Q: The target is a dinitrogenase iron-molybdenum cofactor biosynthesis domain-containing protein from Sulfolobales.

Target sequence: MRIAIPVTNGYVEGPGEALKVQIYEVEGQEYKLIEEYENPALKAMAVRGAHMLKSAIDRGVNAVIVAEMGPPGLRLLQNYKIKAYLAEGLDVKTAIEKFIKGELPELIKPTHEEHHHHHHYY

Starting minibinder: MSEEERRRLVAELERERQETMDKLLDEIIRIDRETGDAALSNRLLNALDEWVREQSEKIAAIAAQ

Co-folded model of the target and the binder:
């Protein structure tokens, strides 16, 4: 299966904040990095998380591992039947290993309210 | 306009911006799924981003009066 992880300096981040997106192929107990690219959210101002998540959707991912998720991002993933898993404060290796063991909580609800995650453009 | 009236206007504009953004995002998702055209949906997402930025600038100007 394929998973996407927004990553900065080896740590899992939010989809709108990370510098890079990593795509992994996961098979049984093994995983392999198959692509790393610049997070398209970096060029967005207002719907940053949606830009990252859409880029992962276009790459055929089945799940995402994130440090946080707002309501618009979760709504987007649900429309594509993609599951989100929470890995706040974890490095990528630890996050993937916990995902394989089924130890990461699935995000069914956002981790924060919309008004707590705004970017001021002005 | 009073300070209270300005704060109330800003809050209403912020609510309308959020509601419009949510509706347009839903439409972009629907278009993407119906057409399978990722380039089109990404262009629409960029247009939405620009529109939200423009509304945010207008609201900030009103709030600073």
């Amino acid at each position: 299966m394929r998973i996407a992880i927004p990553v900065t300096n080896g740590y899992v981040e939010g989809p709108g904040e990370a510098l890079k997106v990593q795509i992994y192929e996961v098979e049984g107990q093994e995983y392999k990095l198959i692509e790393e690219y610049e997070n398209p959210a970096l060029k967005a101002m207002a719907v940053r998380g949606a830009h990252m998540l859409k880029s992962a959707i276009d790459r055929g991912v089945n799940a995402v591992i994130v440090a946080e998720m707002g309501p618009p991002g979760l709504r987007l993933l649900q429309n594509y039947k993609i599951k989100a898993y929470l890995a706040e404060g974890l490095d990528v290796k630890t996050a993937i290993e916990k995902f394989i063991k089924g130890e990461l909580p699935e995000l069914i609800k956002p981790t924060h309210e919309e008004h707590h995650h705004h970017h001021h453009y002005y | 306009m009073s300070e209270e009236e300005r704060r109330r206007l800003v809050a209403e504009l912020e609510r309308e911006r959020q509601e419009t953004m949510d509706k347009l995002l839903d439409e972009i998702i629907r278009i993407d799924r119906e057409t399978g055209d990722a380039a089109l949906s990404n262009r629409l997402l960029n247009a939405l981003d620009e529109w939200v930025r423009e509304q945010s600038e207008k609201i900030a100007a009103i709030a600073a009066q």

A: Every structure and effect described here comes from a model's prediction of the interface, not from measurement.

Q: The first step changes the binder's aspartate 32 to tyrosine. In helix 1, Asp32 forms a salt bridge with target Lys54 and a hydrogen bond with Tyr80. What happens?

A: The design ranks lower and has no reliable placement on the target. Tyrosine is bulkier and uncharged, so losing the salt bridge is a likely cause.

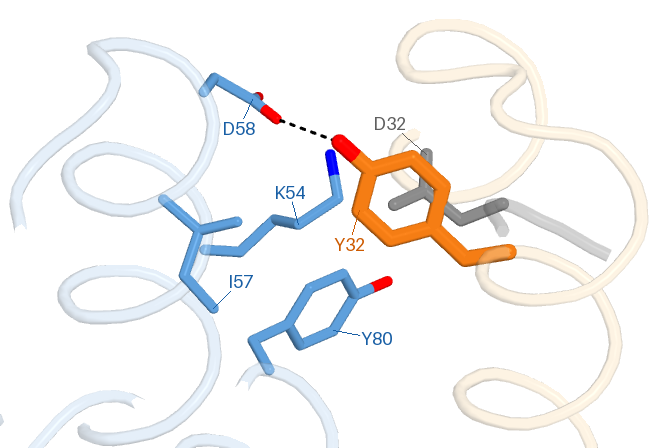
Aspartate 32 to tyrosine near target Lys54, Asp58 and Tyr80, with the old side chain gray, the new one orange and target residues blue. Dashes in these pictures mark polar contacts in a single prediction; only those that persist from model to model count as bonds in the text.

Q: What about glutamate 57 to methionine, in helix 2? Glu57 has no lasting contact with the target.

A: The ranking is essentially unchanged. Methionine finds no steady partner either, and the starting sequence remains the working design.

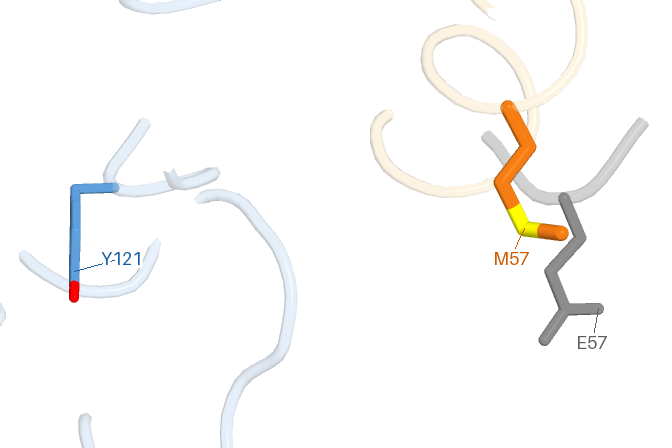
Glutamate 57 to methionine, with target Tyr121.

Q: And asparagine 42 to glycine? Asn42, in helix 2, only grazes target Lys54 and Asp58.

A: The predicted effect is negative, with no dependable pose. Glycine removes a polar side chain and tends to loosen helices, either of which could matter.

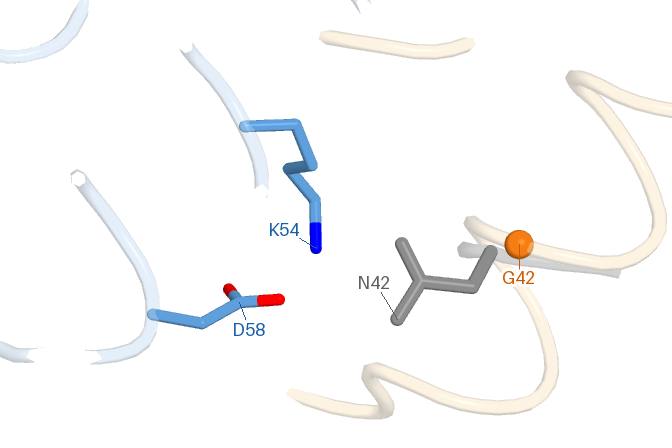
Asparagine 42 to glycine, with target Lys54 and Asp58.

Q: Next is arginine 53 to glutamine. Arg53, in helix 2, rests against target Met45.

A: This ranks higher and becomes the working design. Gln53 keeps the Met45 contact and adds a hydrogen bond to target Tyr122. A shorter, neutral side chain seems to suit this spot.

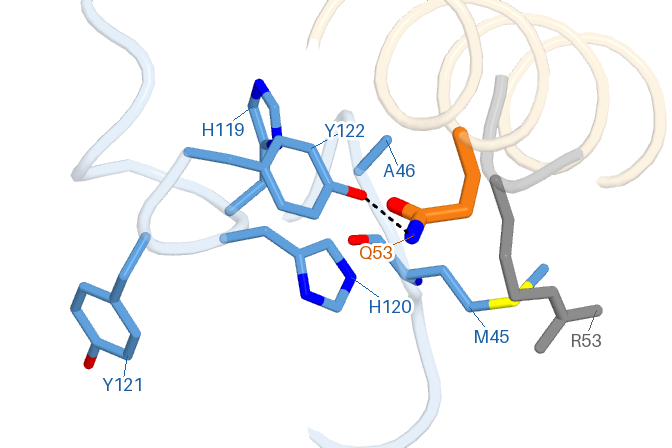
Arginine 53 to glutamine, with target Met45, Ala46, Tyr121 and Tyr122.

Q: Now glutamine 18 to asparagine, asparagine 46 to aspartate and valine 52 to leucine come together. Gln18 brushes target Glu114, Asn46 brushes His51, and Val52 lies against Ala46.

A: The modelled interaction gets stronger, and all three carry forward. Asp46 hydrogen-bonds to target His51, Leu52 stays against Ala46, and Asn18 lightly touches Tyr122. The binder's Met21 also gains contact with target Pro72. The carboxylate may be a better partner for histidine, but no substitution can be credited separately.

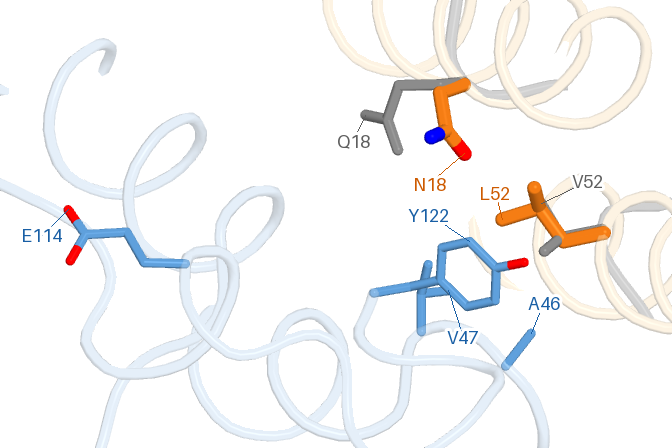
Valine 52 to leucine and glutamine 18 to asparagine, with target Ala46, Val47, Glu114 and Tyr122.

Q: What does aspartate 32 to histidine do? Asp32 still bonds to target Lys54 and Tyr80, while lying near the similarly charged Asp58.

A: The variant ranks far lower and cannot be placed with confidence. Like tyrosine, histidine puts a ring where the negative charge was. Pairing with Lys54 probably outweighs any repulsion from Asp58.

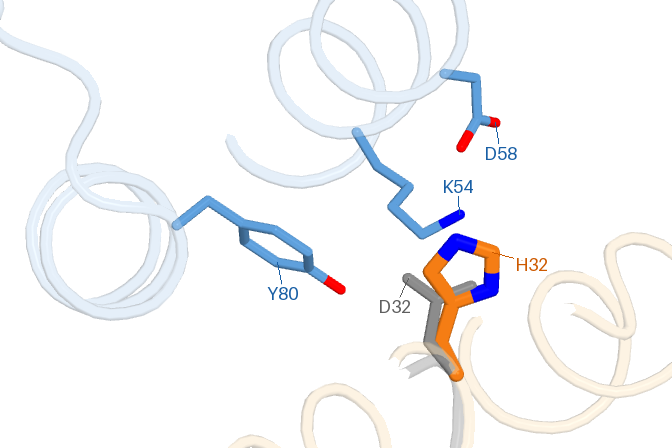
Aspartate 32 to histidine, overlaid on the earlier pose, with target Lys54, Asp58 and Tyr80.

Q: The next step combines aspartate 26 to tyrosine, alanine 38 to lysine and leucine 45 to valine. Asp26 has a salt bridge to target Arg75, Ala38 skims Lys54 and Asp58, and Leu45 nestles against Ala50, His51 and Lys54.

A: Predicted binding is much weaker, and no clear pose emerges. The step removes a charge pair, puts a positive charge near target Lys54 and shortens a packing side chain. Any of these might be responsible.

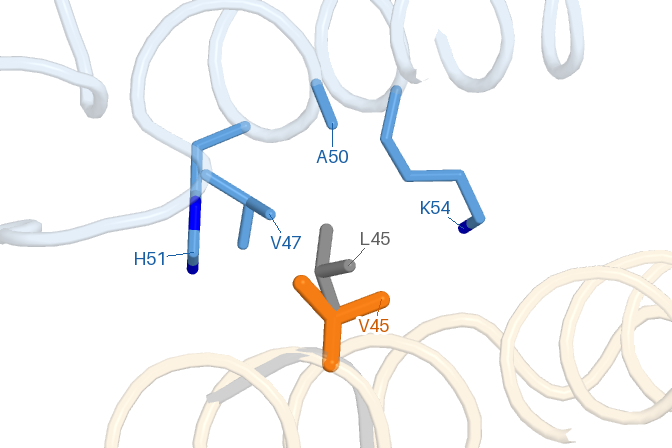
Leucine 45 to valine, overlaid on the earlier pose, with target Val47, Ala50, His51 and Lys54.

Q: How about leucine 25 to valine, arginine 33 to alanine and alanine 38 to serine? Leu25 lies against target Pro72 and Arg75. Arg33 contacts Tyr80 and hydrogen-bonds to the Asn79 backbone, while Ala38 just reaches Lys54 and Asp58.

A: The predicted effect is strongly negative, and the placement is uncertain. Trimming two contacting side chains plausibly costs helix 1 its hold, though the serine could contribute too.

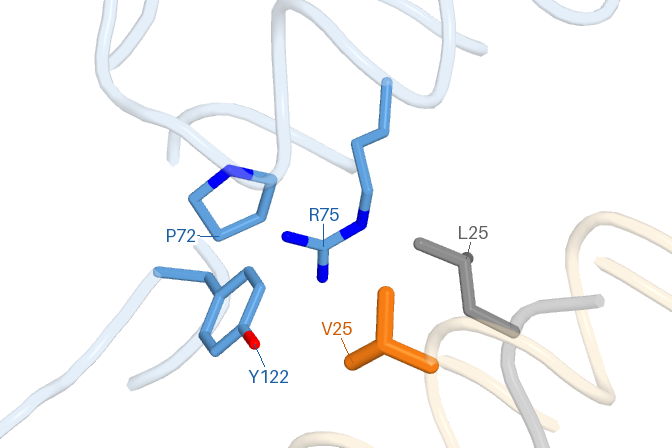
Leucine 25 to valine, with target Pro72, Arg75 and Tyr122.

Q: And aspartate 22 to methionine? Asp22, in helix 1, sits against target Arg75.

A: It ranks far lower. The binder adopts a different pose, with Met22 against target Lys54, Ile57 and Tyr80. An acid beside Arg75 may help set the binder's orientation.

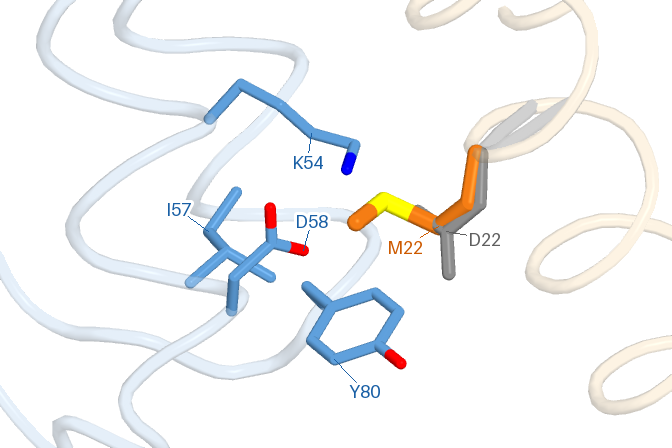
Aspartate 22 to methionine, with the old binder overlaid on the new pose, near target Lys54, Ile57 and Tyr80.

Q: Then come aspartate 26 to glutamate, arginine 33 to methionine and aspartate 49 to glutamate. Asp26 pairs with target Arg75, and Arg33 touches Asn79 and Tyr80. Asp49 fits against His51 and the target loop from Ala44 to Val47, hydrogen-bonding to the backbone of Met45, Ala46 and Val47.

A: The modelled interaction gets much weaker, with no trustworthy pose. Both acids keep their charge, but backbone hydrogen bonds demand precise geometry, so Glu49 may be too long. The other two substitutions could equally be at fault.

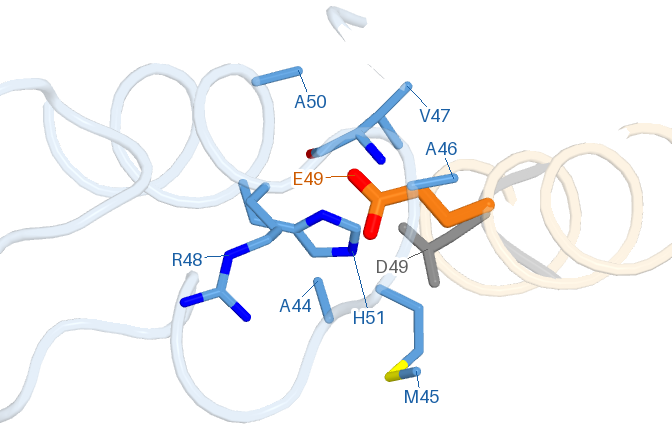
Aspartate 49 to glutamate, overlaid on the earlier pose, with target Ala44 through His51.

Q: What of isoleucine 29 to valine? Ile29, in helix 1, contacts target Leu76, Asn79 and Tyr80.

A: It is predicted to bind more tightly and becomes the working design. Val29 keeps Asn79 and Tyr80 but leaves Leu76, and the binder's Arg33 loses Tyr80. Meanwhile, Asp26 gains a hydrogen bond to target Asn79, and Leu52 reaches target Val47. The smaller side chain may let the helices settle more favorably.

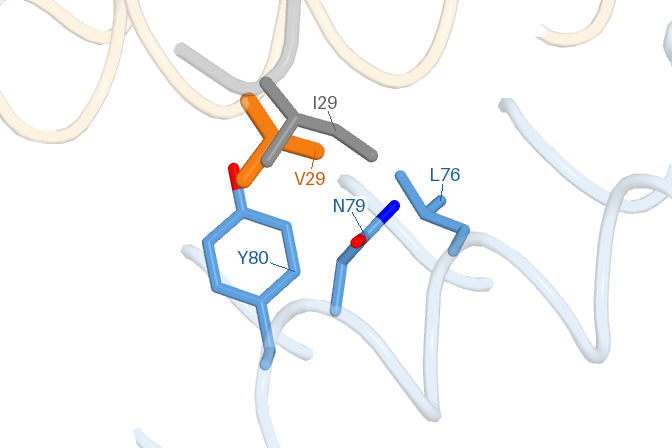
Isoleucine 29 to valine, with target Leu76, Asn79 and Tyr80.

Q: How does aspartate 22 to methionine fare on this working design? Asp22 now has a salt bridge to target Arg75, with the negative Glu114 close by.

A: Again the predicted effect is strongly negative. The binder shifts, and Met22 lands against target Lys54, Ile57 and Tyr80. The repeat supports the idea that this acid helps position helix 1.

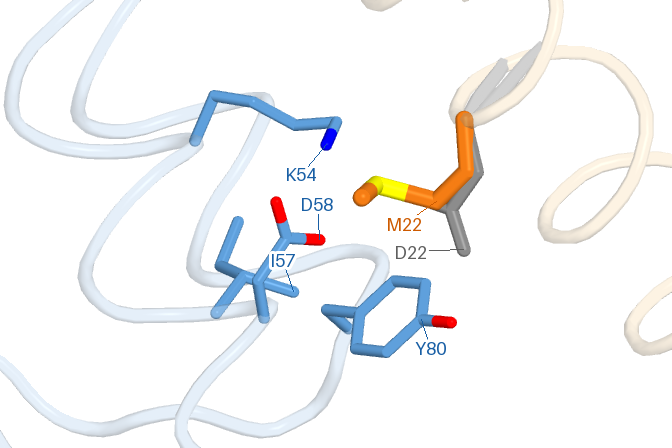
Aspartate 22 to methionine, with the old binder overlaid on the new pose, near target Lys54, Asp58 and Tyr80.

Q: Consider arginine 17 to lysine, aspartate 32 to histidine and serine 56 to asparagine. Arg17 and Ser56 both hydrogen-bond to target Tyr122, which Arg17 also leans on. Asp32 bonds to Lys54 and Tyr80.

A: The combination ranks far lower. Lys17 and Asn56 have no stable contacts, and the binder's Met21 loses Tyr122 too. His32 hydrogen-bonds to and lies against target Tyr80, but lacks the salt bridge. Both sites may contribute, though His32 alone was very costly earlier.

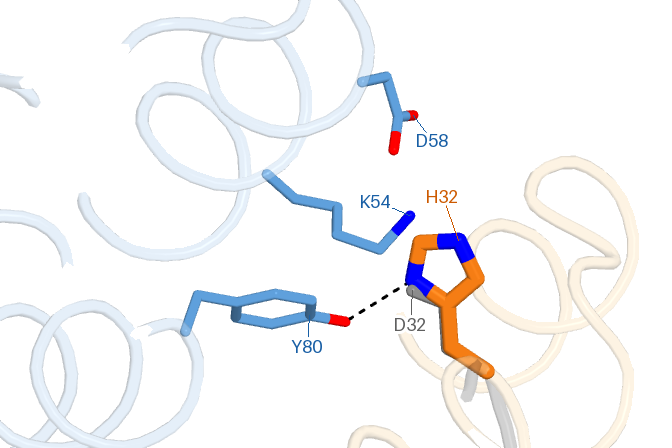
Aspartate 32 to histidine, with target Lys54, Asp58 and Tyr80.

Q: What about asparagine 18 to histidine? Asn18, in helix 1, now hydrogen-bonds to target Glu114.

A: The design is predicted to bind more weakly. It takes another pose, with His18 against target Tyr80. The ring may fit poorly where the small amide meets Glu114.

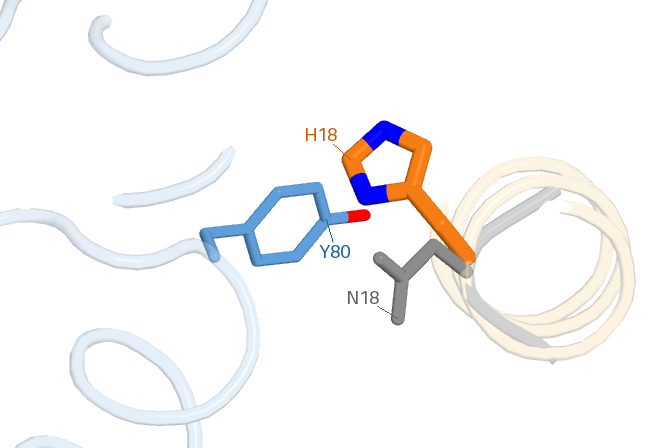
Asparagine 18 to histidine, with the old binder overlaid on the new pose, near target Tyr80.

Q: And serine 56 to asparagine alone, at that helix 2 hydrogen bond to target Tyr122?

A: The modelled interaction weakens sharply. The pose shifts, Asn56 finds no lasting partner, and Met21 again loses target Tyr122. A small hydroxyl seems to suit the space, and this substitution could by itself account for the drop in the earlier combination.

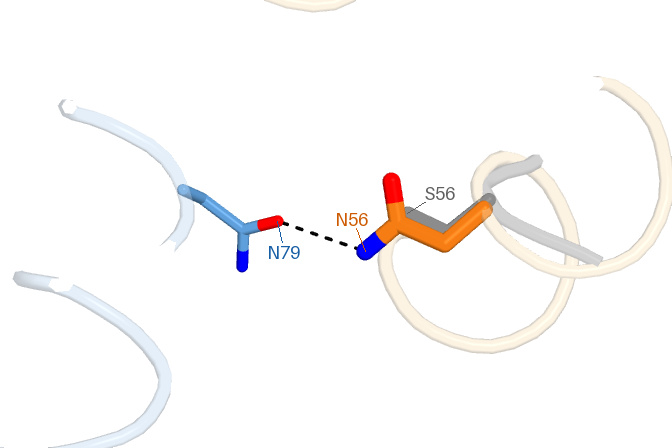
Serine 56 to asparagine, with the old binder overlaid on the new pose, near target Asn79.

Q: Another step joins glutamate 14 to tyrosine, leucine 25 to phenylalanine and glutamine 53 to glutamate. Glu14 grazes target His115, Leu25 rests on Pro72, and Gln53 on Met45.

A: The ranking falls a long way. Tyr14 brushes target His116, Glu53 stays on Met45, and Phe25 reaches Val47, Ala50, Pro72 and Leu76, while the binder's Leu52 loses Val47. Phenylalanine may crowd the interface despite its broader contact, but these contacts do not settle the cause.

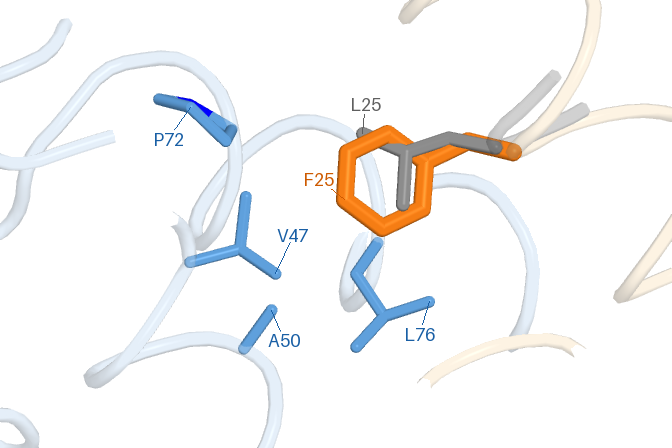
Leucine 25 to phenylalanine, with target Val47, Ala50, Pro72 and Leu76.

Q: What follows from aspartate 26 to asparagine, aspartate 49 to valine and glutamate 50 to leucine? Asp26 bonds to target Arg75 and Asn79, Asp49 holds the loop backbone from Met45 to Val47, and Glu50 touches Met45.

A: The variant is predicted to bind far more weakly, in a different pose. Asn26 hydrogen-bonds to target Lys54, Val49 lies against Pro72 and Arg75, and Leu50 has no steady partner. Losing the salt bridge and the backbone bonds together probably frees the binder to move, though their shares are unknown.

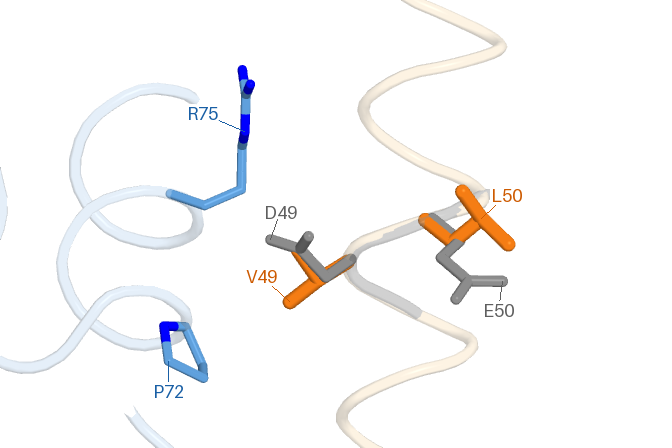
Aspartate 49 to valine and glutamate 50 to leucine, with the old binder overlaid on the new pose, near target Pro72 and Arg75.

Q: Which design comes out best?

A: The working design carrying Asn18, Val29, Asp46, Leu52 and Gln53. It ranks far higher than the start, and its interface is predicted with confidence.

Final sequence: MSEEERRRLVAELERERNETMDKLLDEIVRIDRETGDAALSNRLLDALDEWLQEQSEKIAAIAAQ

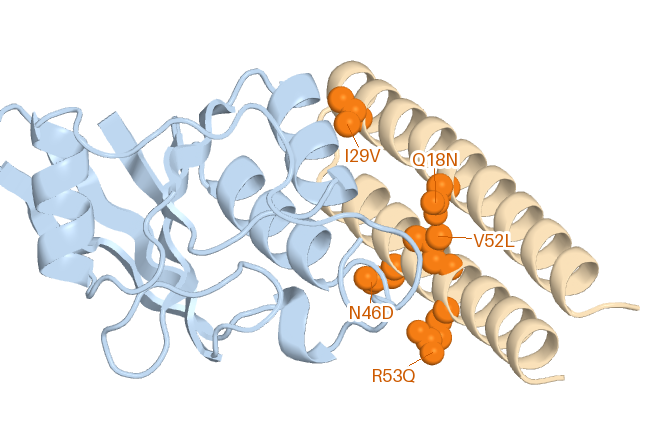
The final complex, with the target pale blue, the binder pale orange and side chains that differ from the start as orange spheres.

Q: What does this target want from a binder?

A: The predictions favor short acids along helix 1: Asp22 and Asp26 facing target Arg75, and Asp32 facing Lys54. In helix 2, Asp49 holds the backbone of the target's Met45 to Val47 loop, and Asp46 meets His51. Positions 22 and 32 have direct support from single substitutions, while the others changed only in combinations.

Moderately sized hydrophobic side chains supply the packing: Met21 and Leu25 on target Pro72, Val29 on Asn79 and Tyr80, Leu45 on Ala50 and His51, and Leu52 on Ala46 and Val47.

Neutral polar residues complete it, with Asn18 at target Glu114, Asn42 at Lys54 and Asp58, Gln53 at Met45, and Ser56 joining Arg17 at Tyr122. That tyrosine ends the target chain after a run of histidines and may be mobile, so its contacts deserve caution.

The predictions argue against methionine at binder position 22, rings at 18 and 32, glycine at 42 and asparagine at 56. Overall, they favor keeping the charge pairs and fitting side chains closely over adding bulk.